Engineer: The target is a GNAT family acetyltransferase from prophage PSPPH06 of Pseudomonadota.

Target sequence: MEIEQITHLPPQMAALEKEAVAEGFRFLTRLISDWNSGATRFDAPGECLMAAYLSQQLVGIGGMSVDPFTPIRTGRLRHMYVTPTSRGQQVGRRLINALLAHASMHFESVRLYTDTFGGTAFYLRCGFARTEDAQATHIVQLRKL

Starting minibinder: MSDEERIRLFVEWAKDTNEGPRGELERARFMLARHSRLLEKALRTGKYPPEEVAWLRVLVREFAREAERLEAER

Co-folded model of the target and the binder:
């Protein structure tokens, strides 16, 4: 399994989006639209977009943005998706580890918002804690650089 | 960024968060329910900063309005 930071959308992104839409998710459609327009390229310090490949197949994606809802050096985890056929193979954890490693050089913490039990359980296992913040459901503190 | 700009941005980003496979109406109802619970706790305990209470009041209003709009479109 290969995790890599991407600096342009891979050719297989359209297929990944189609799978996400079939599951009822819209955030990859938004990611592609914002990328193509230039609105969001994950290129500020601490930001990144990571892709996961199994045998040259794009099977997952995840993003780290600056968190615009707080004045503190905080990242926000966005656009986490793993294909159904690749779930249970540590793809999500490998993506999170890579995203947090990158974020740790620039952010003190990372926040996210999830509205599912499955998402909550996954992020708790990845070291996030619940929070009662208005703009986030989970947070992890990072080591300072 | 002004509080109004932050509120508008968060409402837009709610469509792009790490949510499960929900329709727009169910998601708006989830957001409404969560922020309503937080607002109720904030008012009951008195331990939240005034800025956070103001945030919660606006988010409750905005997601209630969004849910009402989506309900009317069904």
């Amino acid at each position: 399994m290969e995790i890599e930071q991407i600096t342009h959308l891979p050719p297989q992104m359209a297929a990944l989006e189609k799978e996400a839409v079939a599951e009822g998710f819209r955030f990859l459609t938004r990611l592609i639209s914002d990328w193509n327009s230039g609105a969001t390229r994950f290129d500020a310090p601490g930001e990144c977009l990571m892709a996961a490949y199994l045998s040259q197949q794009l099977v997952g994606i995840g993003g780290m943005s600056v968190d615009p809802f707080t004045p503190i050096r905080t990242g926000r985890l966005r656009h986490m998706y793993v294909t159904p056929t690749s779930r249970g193979q540590q793809v999500g954890r490998r993506l999170i580890n890579a995203l947090l490693a990158h974020a740790s050089m620039h952010f003190e913490s990372v926040r996210l918002y999830t509205d599912t039990f499955g998402g909550t359980a996954f992020y708790l296992r990845c070291g996030f804690a619940r929070t009662e913040d208005a703009q986030a459901t989970h947070i992890v503190q990072l080591r300072k650089l | 960024m002004s509080d109004e700009e932050r509120i508008r941005l968060f409402v837009e980003w709610a469509k792009d968060t790490n949510e499960g496979p929900r329709g727009e109406l169910e998601r708006a109802r989830f957001m409404l329910a969560r922020h309503s619970r937080l607002l109720e706790k904030a008012l009951r305990t008195g331990k939240y900063p005034p800025e956070e209470v103001a945030w919660l009041r606006v988010l409750v209003r905005e997601f209630a309005r969004e849910a009402e709009r989506l309900e009317a479109e069904r």

Analyst: Every structure and binding outcome here is computed, and none is measured.

Engineer: The first design combines D16Y, R22N and H35L. Loop residue D16 forms a salt bridge with target R30, while R22 and H35 hydrogen-bond to the target backbone at D115 and A134. Does predicted affinity improve?

Analyst: No, it is far poorer, and the binder cannot be placed reliably. Losing those polar links may be responsible, but no mutation can be singled out.

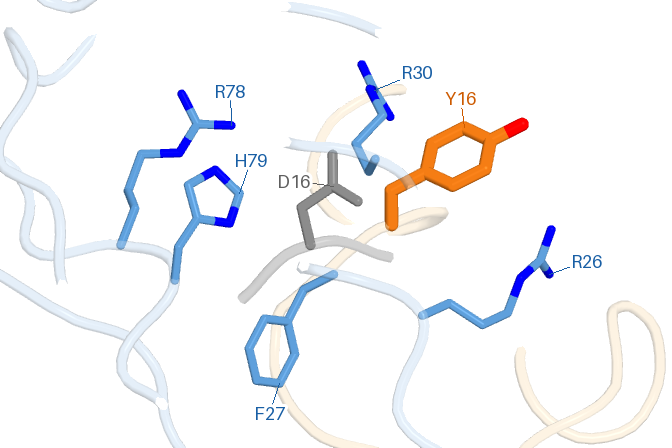
D16Y near target R30 and R78, with the old side chain gray, the new one orange and target residues blue. The close-ups each come from a single predicted structure, whose polar contacts are dashed; the text follows the consensus of the predictions, so the two can differ.

Engineer: R6, in the binder's first helix, grazes target P68, F69 and Q135. Does R6I compromise binding?

Analyst: Yes, predicted binding weakens and the pose becomes uncertain. Such light contacts don't explain the loss.

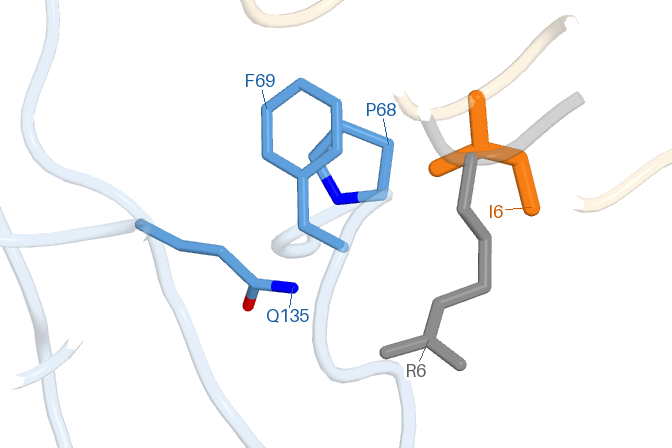
R6I beside target P68, F69 and Q135.

Engineer: R34, in our second helix, hydrogen-bonds to the target backbone at T131, D133 and A136. Does R34L raise, lower or preserve binding?

Analyst: It sharply lowers predicted binding, leaving no dependable pose. Leucine's side chain cannot donate hydrogen bonds, so an anchor is probably lost.

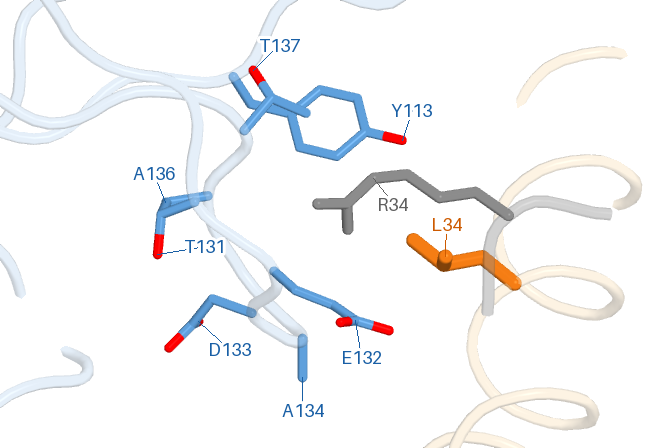
R34L near target T131, D133 and A136.

Engineer: Our loop residue N18 brushes target Y113, T114 and D115. Does N18S give better affinity?

Analyst: No, predicted affinity is poorer and the placement unclear. Asparagine's faint contacts offer no explanation.

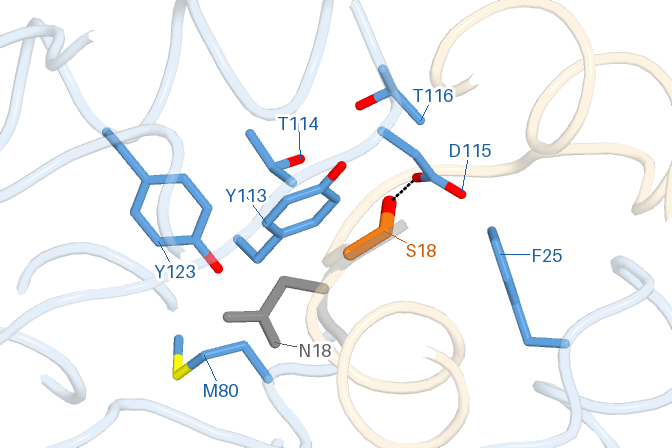
N18S near target Y113, T114 and D115.

Engineer: Now pair N18S with F30Y and M31T in the second helix, where F30 rests against target D115 and M31 against target Y113. Is binding compromised?

Analyst: No, it is predicted to improve, and this becomes the parent sequence. Our Y30 stays against target D115, S18 grazes it, and T31 hydrogen-bonds to target Y113. That bond may help, though the mutations share the credit.

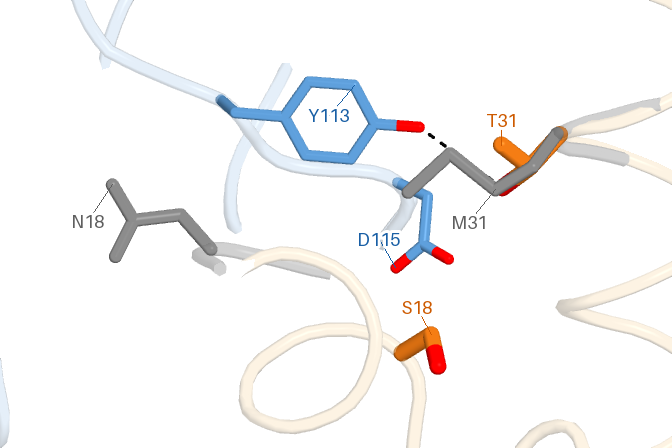
N18S and M31T near target Y113 and D115, with the old binder overlaid on the new pose.

Engineer: W13, in our first helix, lies against target R30, P68, F69, R76 and R78. Which way does W13Y move binding?

Analyst: Down, in the prediction. Tyrosine keeps those neighbors except target R30. Our D16 gains a salt bridge to target R78 but stops resting against R26 and R30. In this parent sequence, the smaller ring may leave that edge less covered.

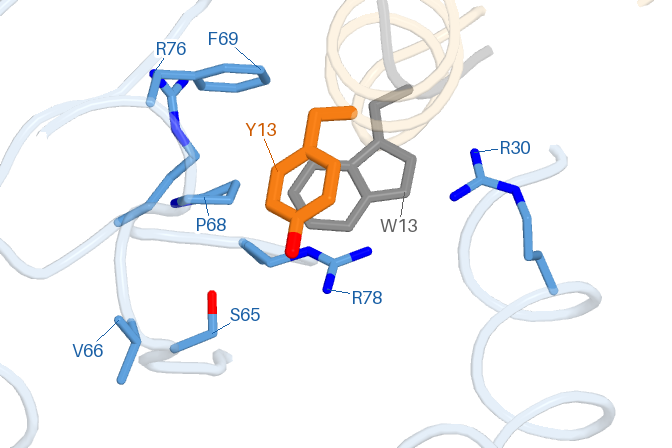
W13Y among target R30, P68, F69, R76 and R78.

Engineer: Our loop residue E19 just reaches target F25. Does E19Q bring higher affinity?

Analyst: Yes, predicted affinity is better, so we keep it. Glutamine lightly touches target G24, F25 and T116. Removing a negative charge may suit this area, though the contacts reveal little.

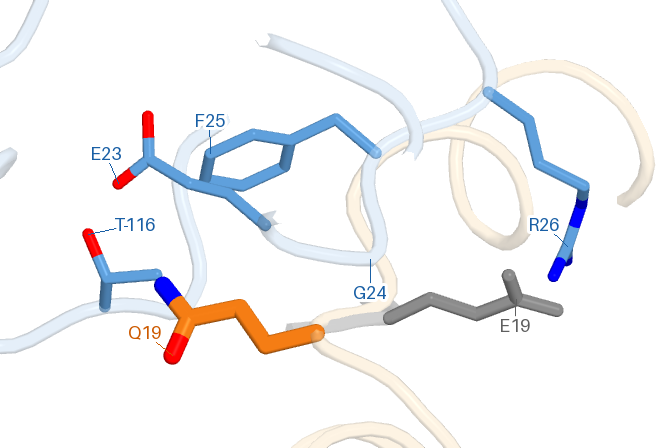
E19Q near target G24, F25 and T116.

Engineer: K15, in the same loop, skims target R26. Does K15H hurt binding?

Analyst: Yes, predicted binding falls. Histidine skims target F27 instead, and our W13 loses target R30 and F69. That shift may outweigh new contacts, such as our A14 against target Y113.

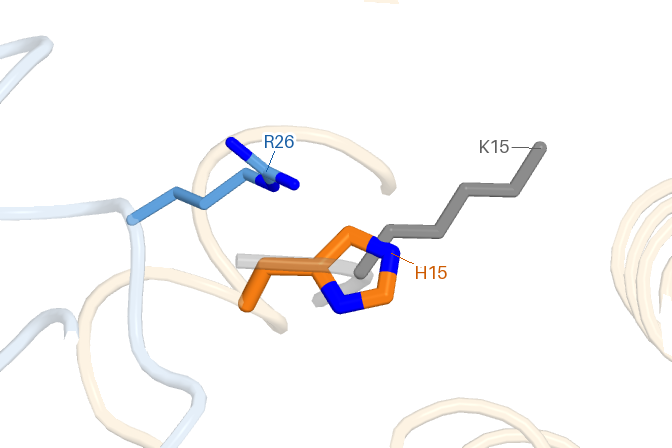
K15H beside target R26.

Engineer: Consider W13F, S18Y and Q19E. Our W13 occupies the patch around target F69, while S18 and Q19 graze target F25. What happens to binding?

Analyst: It is predicted to drop steeply, with no trustworthy pose. Q19E undoes a gain and tyrosine may crowd the loop, but their effects can't be separated from W13F.

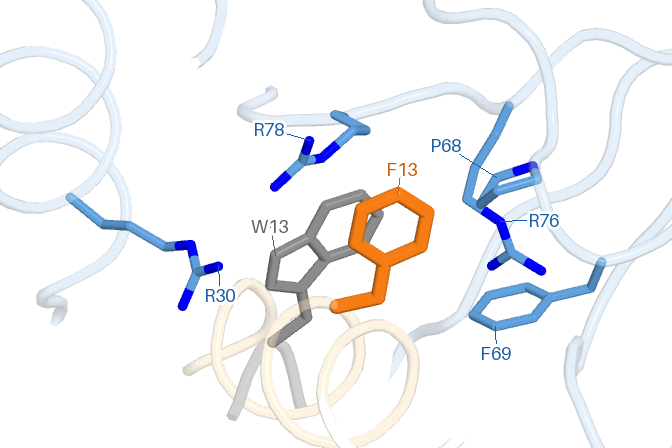
W13F among target P68, F69, R76 and R78.

Engineer: Our Y30 leans on target D115. Is affinity better with Y30D?

Analyst: No, predicted affinity is poorer. Aspartate makes no consistent target contact, probably because it is short and repelled by D115.

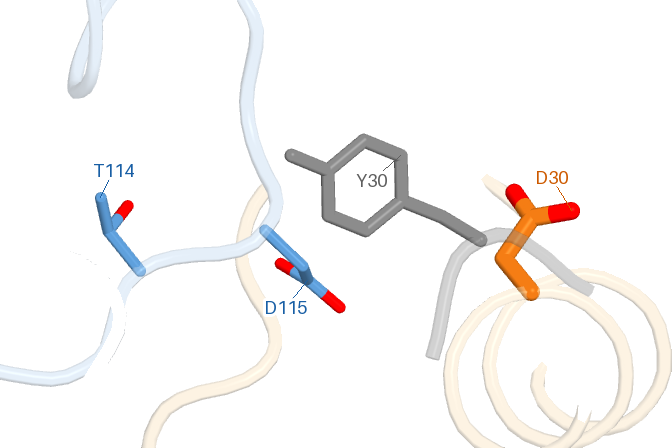
Y30D near target T114 and D115.

Engineer: Take W13Y with K15G and R22Q. Our W13 still covers the target's F69 patch, K15 skims target R26, and R22 now has no stable partner. Does binding suffer?

Analyst: No, predicted binding improves, giving a new parent sequence. Our Y13 hydrogen-bonds to target R78, G15 grazes target F27 and D115, and Q22 meets target T116 and bonds to F117's backbone. Glycine's flexibility may help the loop settle. W13Y lost on its own earlier, so context appears to matter.

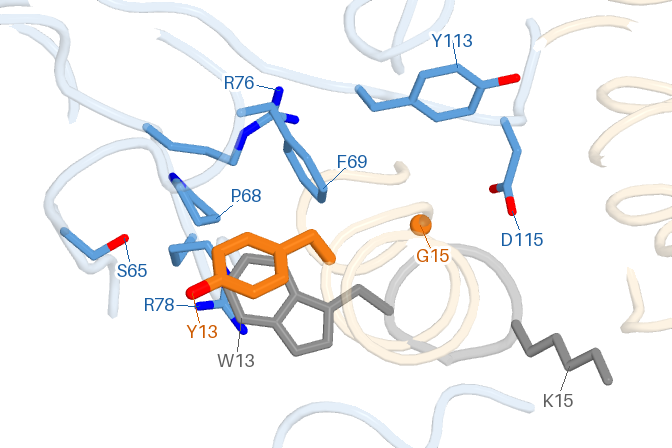
W13Y and K15G near target F69, R78 and D115.

Engineer: Next come D16N, S18A and R34K. Our D16 now forms a salt bridge with target R78, S18 hydrogen-bonds to target D115, and R34 holds the backbone around target D133. Is binding raised, lowered or preserved?

Analyst: Greatly lowered in the prediction, with no settled pose. These modest-looking swaps remove a charge, a hydroxyl and arginine's branched hydrogen-bond donor, and any of them could matter.

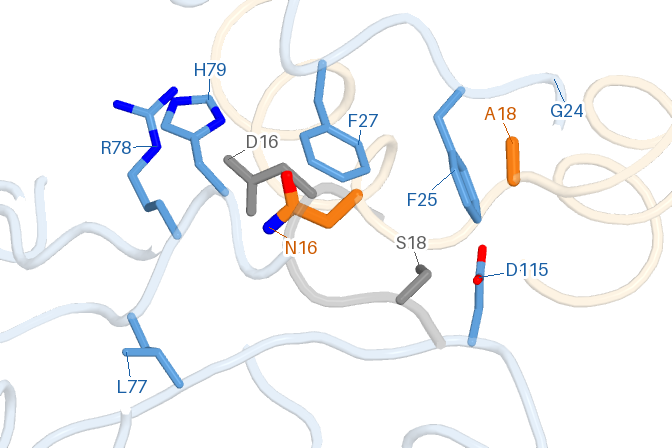
D16N and S18A near target R78, H79 and D115.

Engineer: What about Q19H, Q22N and R27N? Our Q19 contacts target T116, G119 and F122, and Q22 bonds to target F117. R27, in our second helix, bonds to target G24's backbone and forms a salt bridge with D115. Does affinity rise?

Analyst: No, predicted affinity is far poorer. Our H19 loses target G119, N22 loses the F117 bond, and N27 only rests against D115. The shorter side chains at 22 and 27 probably cannot reach their hydrogen-bond partners.

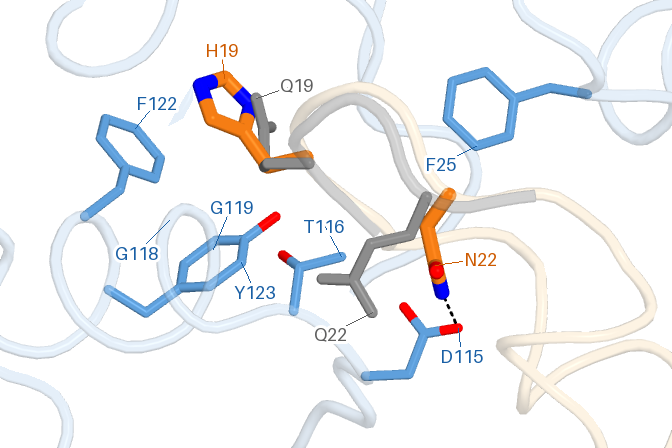
Q19H and Q22N near target T116, G119 and F122.

Engineer: L9, in our first helix, sits against target F69. Does L9D compromise binding?

Analyst: Yes, severely, in the prediction. Aspartate still touches target F69, but shielding a charge from water against a nonpolar ring is likely costly.

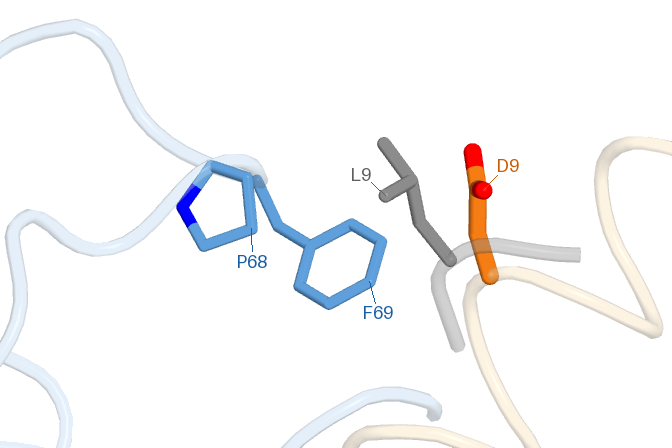
L9D beside target P68 and F69.

Engineer: Besides its links to target G24 and D115, our R27 lies along target F25 and T116. How does R27T alone affect binding?

Analyst: It lowers predicted binding. Threonine only touches target D115, and our Y30 loses target T116 and F117. As with asparagine, arginine's reach and charge seem to be missed.

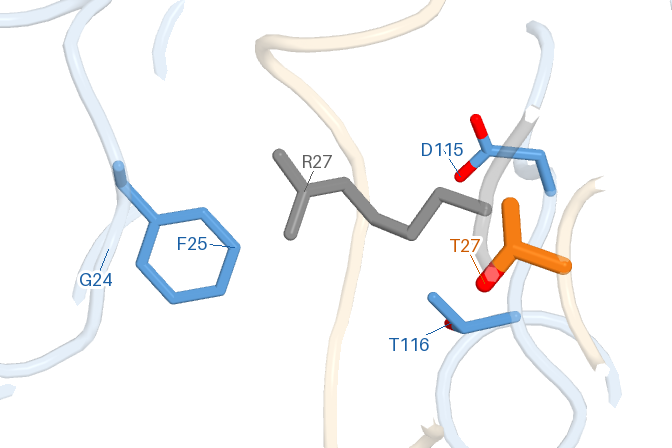
R27T near target G24, F25, D115 and T116.

Engineer: Now Y30K, R34E and L38E, along the second helix. Our Y30 spans target D115 to F117 and bonds to T120, R34 grips the backbone around target D133, and L38 meets target E132. Do they improve affinity?

Analyst: No, predicted affinity is much poorer, and no reliable pose emerges. Glutamates probably repel the target's acidic E132 and D133, though losing the tyrosine ring could also contribute.

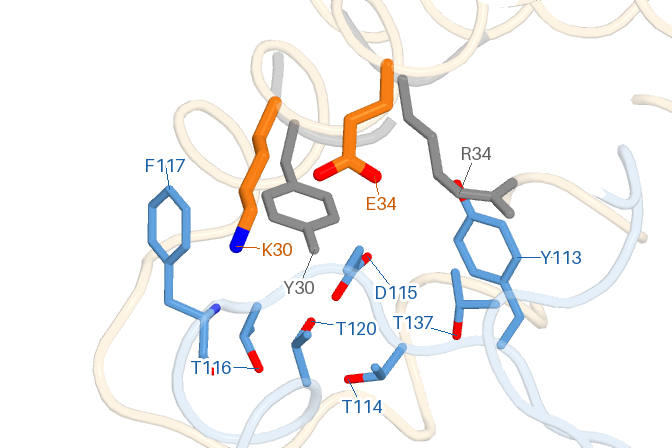
R34E and Y30K near target D115, T120 and T137, with the variant overlaid on the earlier pose.

Engineer: E12, in our first helix, forms a salt bridge with target R30. Does E12Y weaken binding?

Analyst: No, predicted binding improves, and it joins the parent sequence. Our Y12 lies against target R30 and D34 and hydrogen-bonds to D34, while its backbone bonds to target R30 and R78. This broader contact seems to outweigh losing the salt bridge and our Y13's bond to R78.

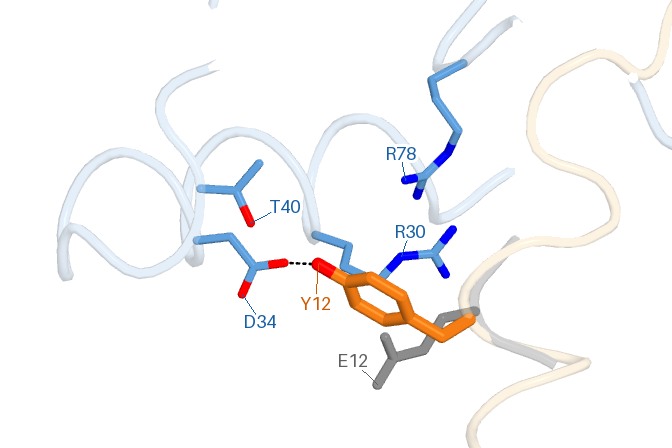
E12Y near target R30, D34 and R78.

Engineer: Try Y12F, Y13R and R27K. Our Y12 bonds to target D34, Y13 lies among target P68, F69, R76 and R78, and R27 pairs with target D115. Does binding rise, fall or hold?

Analyst: It falls heavily in the prediction, and the pose is unresolved. Possible causes include the lost hydroxyl, a positive charge beside the target's arginines, and lysine's more limited hydrogen bonding.

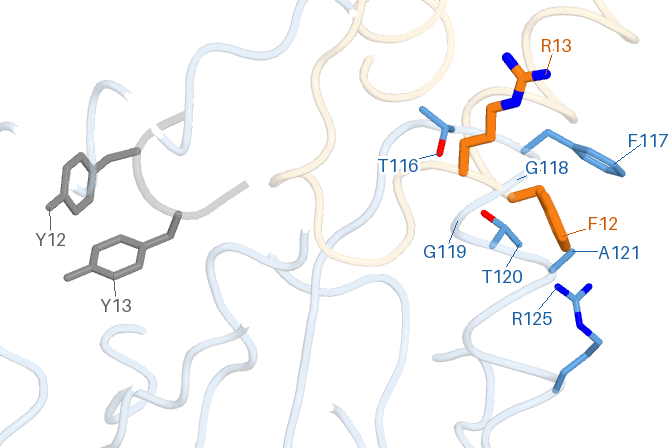
Y13R and Y12F with target T116, F117 and T120 drawn, the variant overlaid on the earlier pose.

Engineer: Which design is best overall?

Analyst: The one carrying E12Y, W13Y, K15G, N18S, E19Q, R22Q, F30Y and M31T. It is predicted to bind far better than the starting design, with a confidently modelled interface.

Final sequence: MSDEERIRLFVYYAGDTSQGPQGELERARYTLARHSRLLEKALRTGKYPPEEVAWLRVLVREFAREAERLEAER

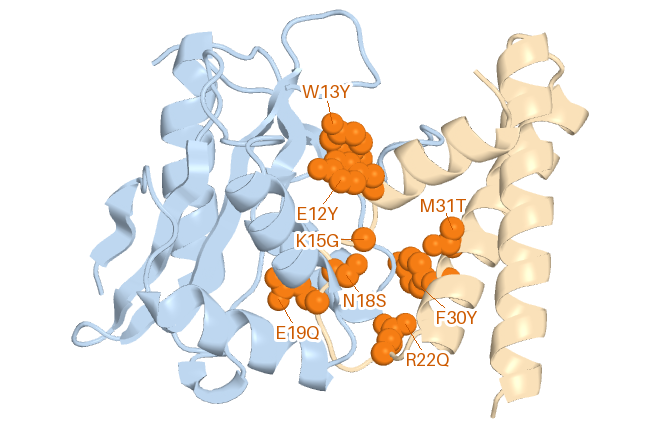
The final complex, with the target pale blue, the binder pale orange and mutated side chains as orange spheres.

Engineer: What does this target want from a binder?

Analyst: In the first helix, the predictions favor nonpolar L9 against target F69, tyrosine at 12 beside target R30 and D34, and an aromatic at 13 near target R76 and R78.

In the loop, they favor neutral glutamine at 19. The best model also has acidic D16 facing target R78, T17 against target M80 and Y123, and S18 and Q22 bonding along target T114 to F117. G15, S18 and Q22 only won in combinations, so their separate value is uncertain.

In the second helix, they favor arginine at 27 for target D115 and at 34 for the backbone around target D133, with an aromatic at 30 and T31 bonding to target Y113. They argue against acids beside target F69 or D115, against shortening those arginines, and against assuming that a lightly touching residue is free to change.